A tyrosine on a loop of the target, a DUF4440 domain-containing protein from Kurthia, lies in the middle of the site, touched by both a helix and the long loop of a 65-residue minibinder.

Target sequence: MMQIYDLEMRLQDYVYDEFDQMMDEDFIEFGTIGTQYTKQDQLNAIGKESPPTERFFRVEDYEERFVDESVILVTYKTTNILTKQQALRSSIWRKKEKDWKLFFHQGTLIK

Starting binder: QEEIEEAVEAFIEAMSDERLERLIRFLEGRSGRPPDRFFDPEEVLFILEQAVRELARRRRAARRR

Computed backbone of the complex, before any changes:
């Protein structure tokens, strides 16, 4: 069974309070266009407006690999259903107390 | 680039009015915000422009009936 699949998929829901809870305070992201974001940058980008009513990214090839008992590497491929652009994505989740927190995410566009 | 634009236009043209209106509201909330994990500001603006144009086209067509 995949331990954090639902958490990773909820990143598409754009719910501010969920992002705030799921992201590690030291979170860093490298975006597909070569930008770098902190947790606060992502919270500012999401905002507290109404979230979308649907998800726009189809996920394929999802895998979890335990690096150790408290660190999971996630990899998958997304297809933006609007643009048809694809990206390879990786996330690192780490466990703090009893919660998994998103520690790192990177997207790399597939040309 | 043109392939991406064509894909967006085709997807928007296939959306129901209700789905299209929800997409517009979401993208309007994102307009002017920094990039997030899934959407670049340029993509947001382009998709929003196409969605607004298509909804306007549908409303004009409905008025001619």
């Amino acid at each position: 069974m995949m331990q954090i699949y639902d958490l990773e998929m909820r990143l598409q829901d754009y719910v501010y309070d969920e992002f705030d809870q799921m992201m590690d305070e030291d979170f860093i992201e490298f975006g597909t266009i070569g930008t770098q974001y902190t947790k606060q940058d992502q919270l500012n980008a999401i905002g507290k407006e109404s979230p979308p009513t649907e998800r726009f990214f189809r996920v394929e090839d999802y895998e979890e690999r335990f690096v150790d008992e408290s660190v999971i590497l996630v990899t998958y491929k997304t297809t933006n259903i609007l643009t048809k652009q694809q990206a390879l994505r990786s996330s690192i989740w780490r466990k703090k107390e009893k919660d998994w927190k998103l520690f790192f995410h990177q997207g790399t566009l597939i040309k | 680039q043109e392939e991406i634009e064509e894909a967006v236009e085709a997807f928007i043209e296939a959306m129901s009015d209700e789905r299209l209106e929800r997409l517009i509201r979401f993208l309007e909330g994102r307009s002017g915000r920094p990039p997030d994990r899934f959407f670049d500001p340029e993509e947001v603006l382009f998709i929003l422009e196409q969605a607004v144009r298509e909804l306007a086209r549908r409303r004009r067509a409905a008025r001619r009936r």

All structures and outcomes here are computed, not measured, with each effect coming from a comparison of modelled interfaces.

That tyrosine is target Y14. The binder's loop runs past it toward target L11, E29 and R89, helix 2 lies over target F56, and helices 1 and 3 meet target L82 and T83. Each step edits the reference, the best design so far.

## Step 1: I4A, R19Q, D40Q

Binder I4 rests on target T83 and Q85, R19 forms a salt bridge with target E54, and D40 touches target I33. Together the edits bring a large predicted loss. The variant has no reliable placement, so the damage cannot be traced to any one edit.

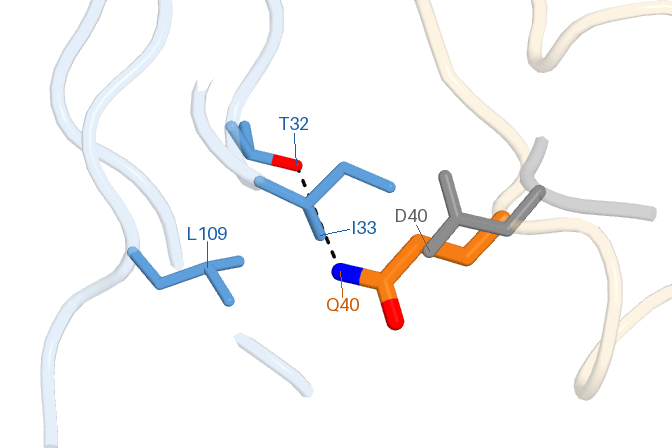
D40Q near target T32 and I33, with the old side chain gray, the new one orange and target residues blue. Throughout, dashed lines are the polar contacts of just the one model drawn; the text follows the consensus of the predictions, so the two can differ.

## Step 2: F38L

In the binder's loop, F38 nestles among target L11, Q12, Y14, F57 and R89. Leucine is predicted to destabilize the complex greatly, and the binding geometry becomes uncertain. With the loop otherwise unchanged, a smaller side chain may fill this pocket too loosely.

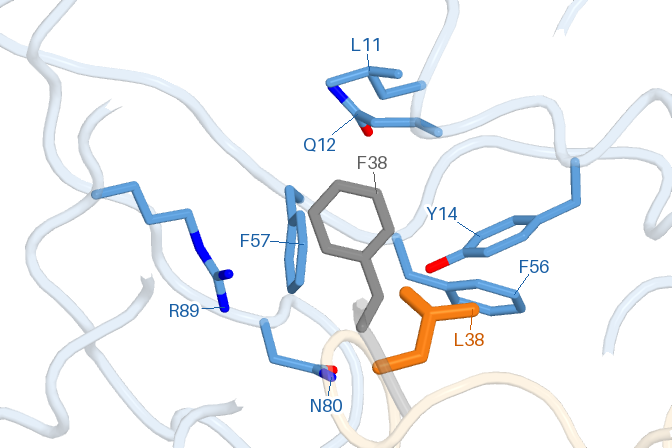
F38L with target L11, Q12, Y14, F57 and R89.

## Step 3: D36S

Binder D36, also in the loop, lies against target Y14 and hydrogen-bonds to it. The predicted loss is large. No dependable arrangement emerges; perhaps serine offers the tyrosine too little surface.

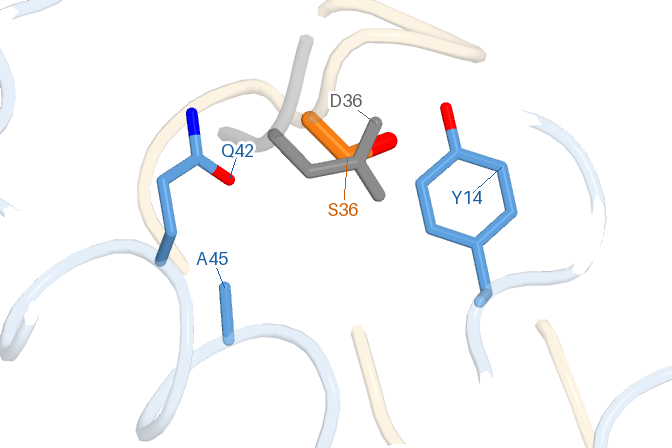
D36S beside target Y14, Q42 and A45.

## Step 4: F11V, R33H, R37G

Binder F11 covers target I81 and L82. R33 bonds to the backbone of target N44 and pairs with E49, while R37 lies along target L11 and H105 and pairs with E29. A large predicted loss follows, with no settled position for the binder. Shortening these side chains probably removes too much support, though their shares are unknown.

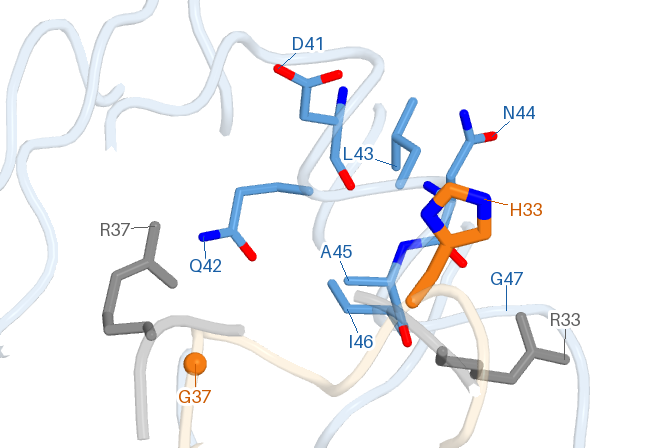
R37G and R33H, laid onto the earlier design's pose, near target Q42, N44 and A45.

## Step 5: R33G

This edit removes the loop arginine that holds the target's N44 backbone and E49. It is predicted to destabilize the complex. Glycine makes no lasting contact, and binder F26 also leaves target F56. The arginine's polar links probably help seat the neighboring helix.

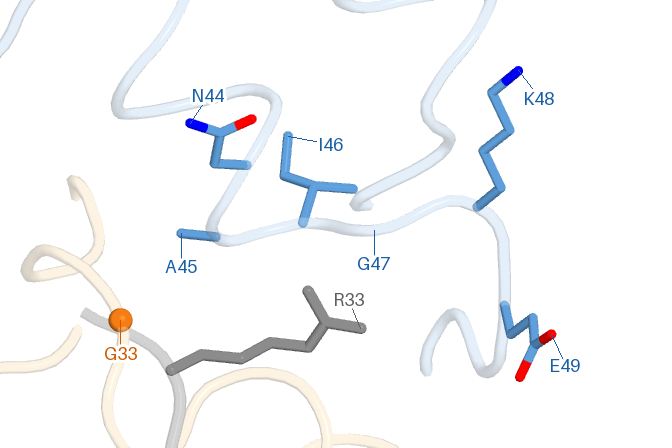
R33G with target N44, A45 and E49.

## Step 6: D40S

Binder D40, at the end of the loop, touches only target I33. Serine gives a predicted loss. The variant's placement is uncertain, and that modest contact does not explain why.

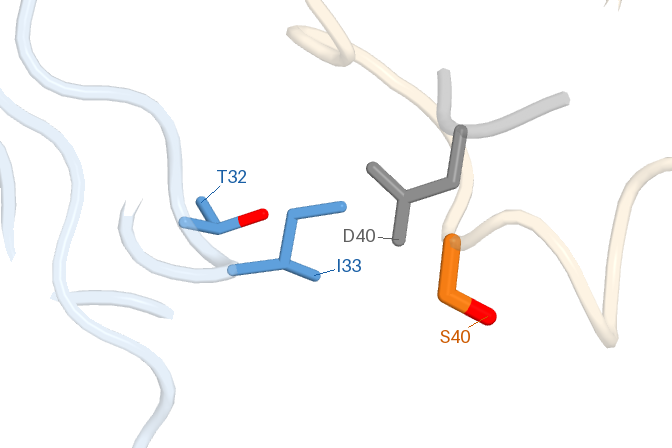
D40S next to target T32 and I33.

## Step 7: R37M

Binder R37 lies against target L11, E29 and H105, with a salt bridge to E29 and a backbone hydrogen bond to R89. Methionine yields a predicted gain and enters the reference. It gives up the salt bridge, keeps the other contacts and adds a backbone bond to target Q42. This partly greasy pocket seems to prefer a long neutral chain to a buried charge.

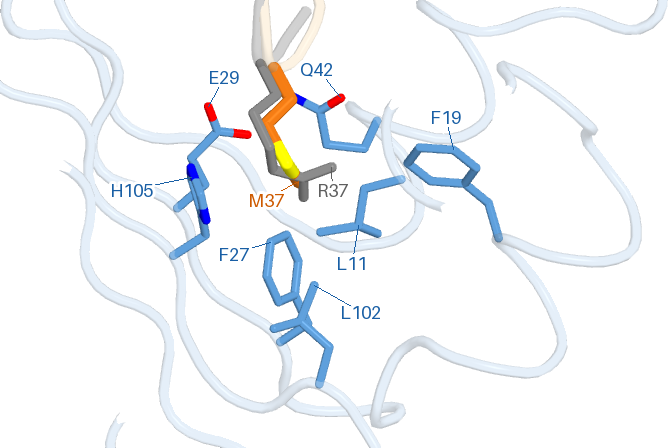
R37M among target L11, F19, F27, E29, Q42 and H105.

## Step 8: I47M

On helix 3, binder I47 leans on target L82. The edit is predicted to destabilize the complex severely. Methionine reaches target F56 as well, but binder V8 loses its backbone hydrogen bond with L82, and A7 leaves target T83. The longer chain may push helix 1 out of register.

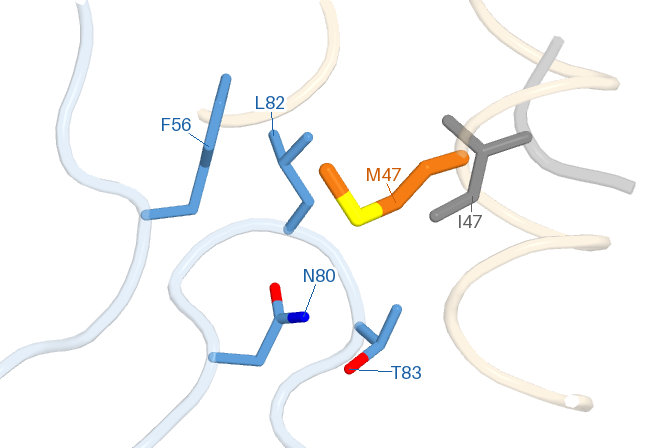
I47M with target F56, L82 and T83.

## Step 9: R19P, M37R, F38R

Binder R19 pairs with target E54, M37 occupies the pocket by target L11 and H105, and F38 sits against target F57 and R89. The result is a large predicted loss, without a trustworthy pose. Proline could distort helix 2, the return to R37 undoes a gain, and R38 could repel target R89.

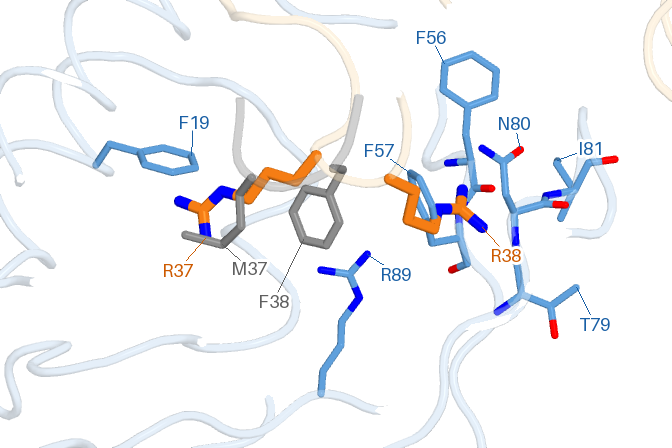
M37R and F38R, laid onto the earlier design's pose, near target F19, F57 and R89.

## Step 10: V8A

On helix 1, binder V8 touches target T83 and makes a backbone hydrogen bond with L82. Trimming it causes a predicted loss. Alanine rests on L82 instead, the bond is gone, and binder A7 comes away from T83. Valine's bulk probably positions the helix for that bond.

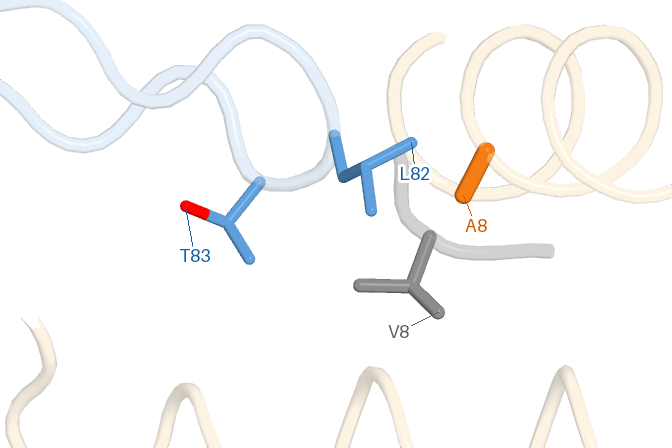
V8A beside target L82 and T83.

## Step 11: G29R, R33H, P35G

Binder G29, on helix 2, has no regular partner. R33 holds the target's N44 backbone and E49, and P35 rests on target Y37. The combination is predicted to stabilize the complex and becomes the reference.

Binder R29 takes over the links to N44 and E49, H33 settles on target N44 and A45, and G35 only grazes the surface. Binder M37 also gains target Q42 and L102. Anchoring the arginine on a helix may help, but no edit is tested alone.

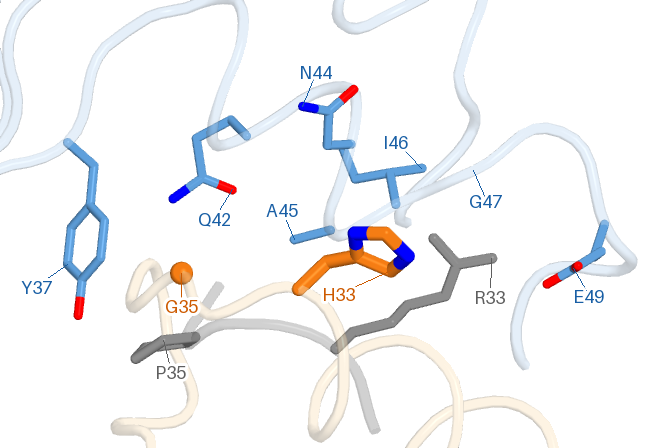
R33H and P35G with target Y37, N44, A45 and E49.

## Step 12: L23F, F39Y, I47L

Binder L23 touches target F56, F39 spans target F56, F57 and L82, and I47 meets target L82 and T83. These conservative edits produce a large predicted loss. F23 and L47 keep their partners, but Y39 trades F56 and L82 for target Y14, and binder V8's backbone bond disappears. The hydrophobic cluster appears sensitive to shape, though no single cause is isolated.

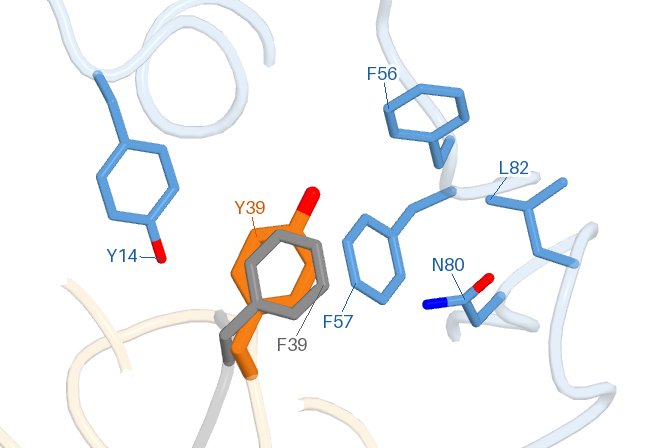
F39Y among target Y14, F56, F57 and L82.

## Step 13: F11L

The ring of binder F11 lies over target I81 and L82. Leucine is predicted to destabilize the complex. It retains only L82, while binder I4 leaves target T83 and Q85 and V8 loses its backbone bond. The broad ring probably steadies helix 1 against this target loop.

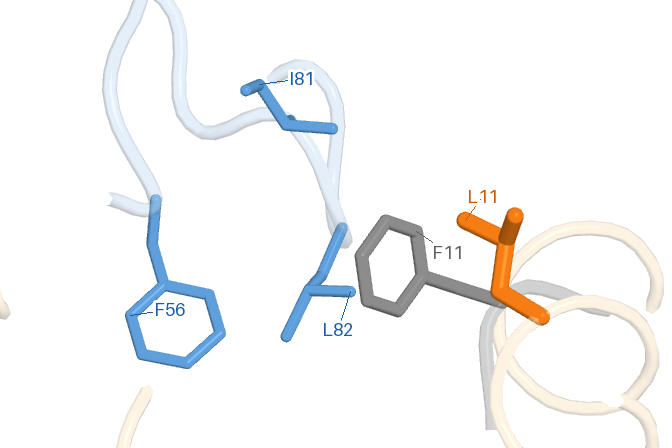
F11L with target F56, I81 and L82.

## Step 14: E43L

In the reference, binder E43 on helix 3 hydrogen-bonds to target N80 and T83. The edit brings a predicted loss. Leucine lies against target T83 and Q85 but has no polar group to replace those bonds, which likely suits this polar patch poorly.

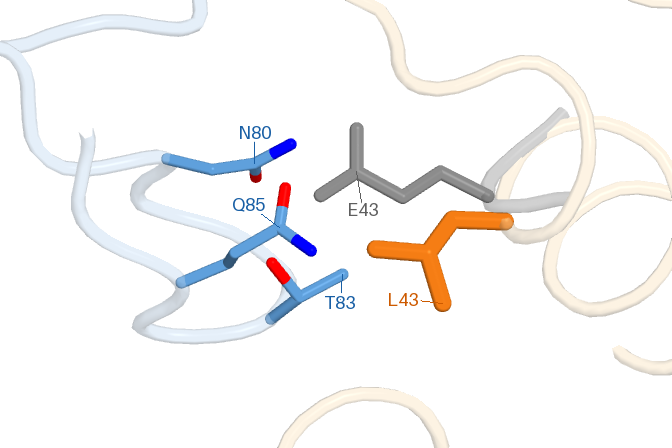
E43L near target N80, T83 and Q85.

## Step 15: A7V, F11I, F38Y

Binder A7 brushes target L82, T83 and K84, F11 covers target I81 and L82, and F38 fills the pocket that now includes target Y76. Predicted stability is essentially unchanged, and the reference stays. V7 presses on T83 and K84 and Y38 hydrogen-bonds to Y76, while I11 loses I81 and binder V8 its backbone bond. Gains and losses may cancel.

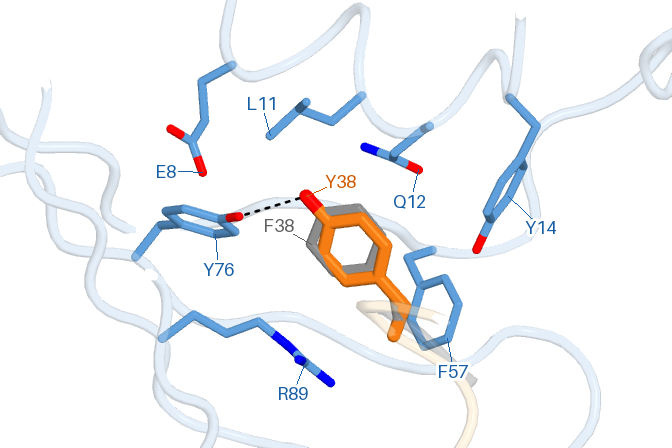
F38Y with target L11, Q12, F57, Y76 and R89.

## Step 16: E5R, D36V, F38L

Binder E5, on helix 1, makes no persistent contact. D36 now bonds to target T32 and pairs with R89, but sits close to the like charge of target E29. F38 contacts target L11, Q12, F57, Y76 and R89. The outcome is a predicted gain, and all three edits are carried forward.

R5 stays clear of the target, V36 lies on target Y14, and L38 keeps Q12, F57 and R89. Removing the repulsion and covering the tyrosine may both help. F38L alone gave a large predicted loss in step 2, so its effect seems to depend on the surrounding loop.

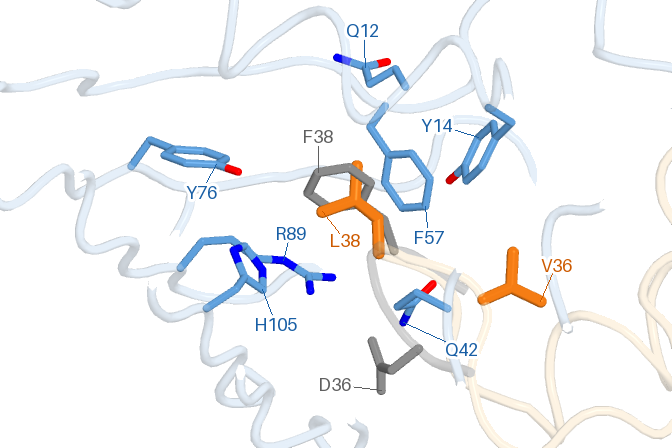
F38L and D36V with target Q12, Y14, F57 and R89.

## Step 17: I4T, I47M, A61E

Binder I4 touches target T83 and Q85, I47 touches target L82 and T83, and A61 on helix 3 has no stable contact. The set is predicted to destabilize the complex strongly. T4 keeps only T83, and E61 finds no partner. As in step 8, M47 reaches target F56 and binder V8's backbone bond breaks, making methionine the likeliest cause.

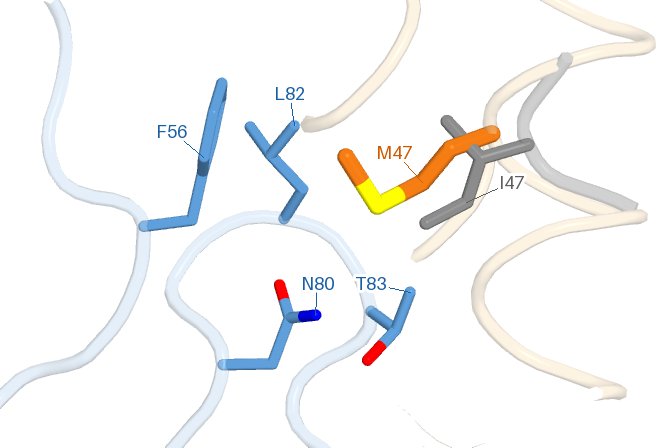
I47M beside target F56, N80, L82 and T83.

## What the target wants

The best design comes from step 16 and carries E5R, G29R, R33H, P35G, D36V, R37M and F38L. It has a confidently modelled interface and a large predicted gain over the start.

Final binder: QEEIREAVEAFIEAMSDERLERLIRFLERRSGHPGVMLFDPEEVLFILEQAVRELARRRRAARRR

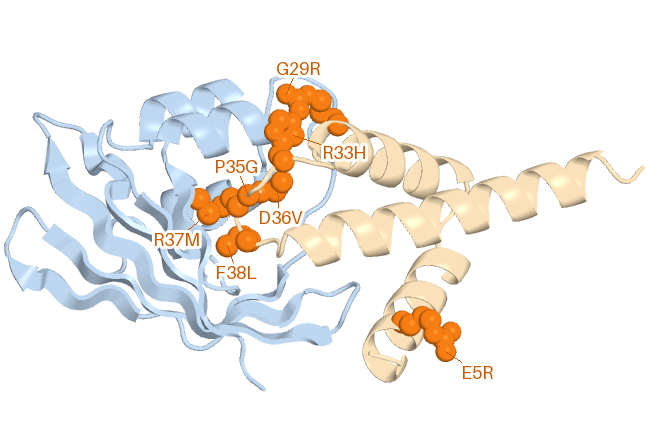
The final complex, with the target pale blue, the binder pale orange and side chains that differ from the start as orange spheres.

In the binder's loop, the predictions favor methionine over arginine at 37, in the pocket formed by target L11, F19, F27 and H105. They favor hydrophobic neighbors too: V36 on target Y14, and L38 and F39 on target F57. Support for V36 and L38 comes only in combination, and leucine at 38 fares poorly in the starting loop. An arginine should reach the target's N44 backbone and E49, from binder position 33 or, in the best design, 29.

Around target L82 and T83, the predictions favor binder V8, F11 and I47, a fit that preserves V8's backbone hydrogen bond, with a polar partner such as E43 alongside. They argue against shrinking binder 8 or 11 alone, methionine at 47, leucine at 43 and serine at 36 or 40.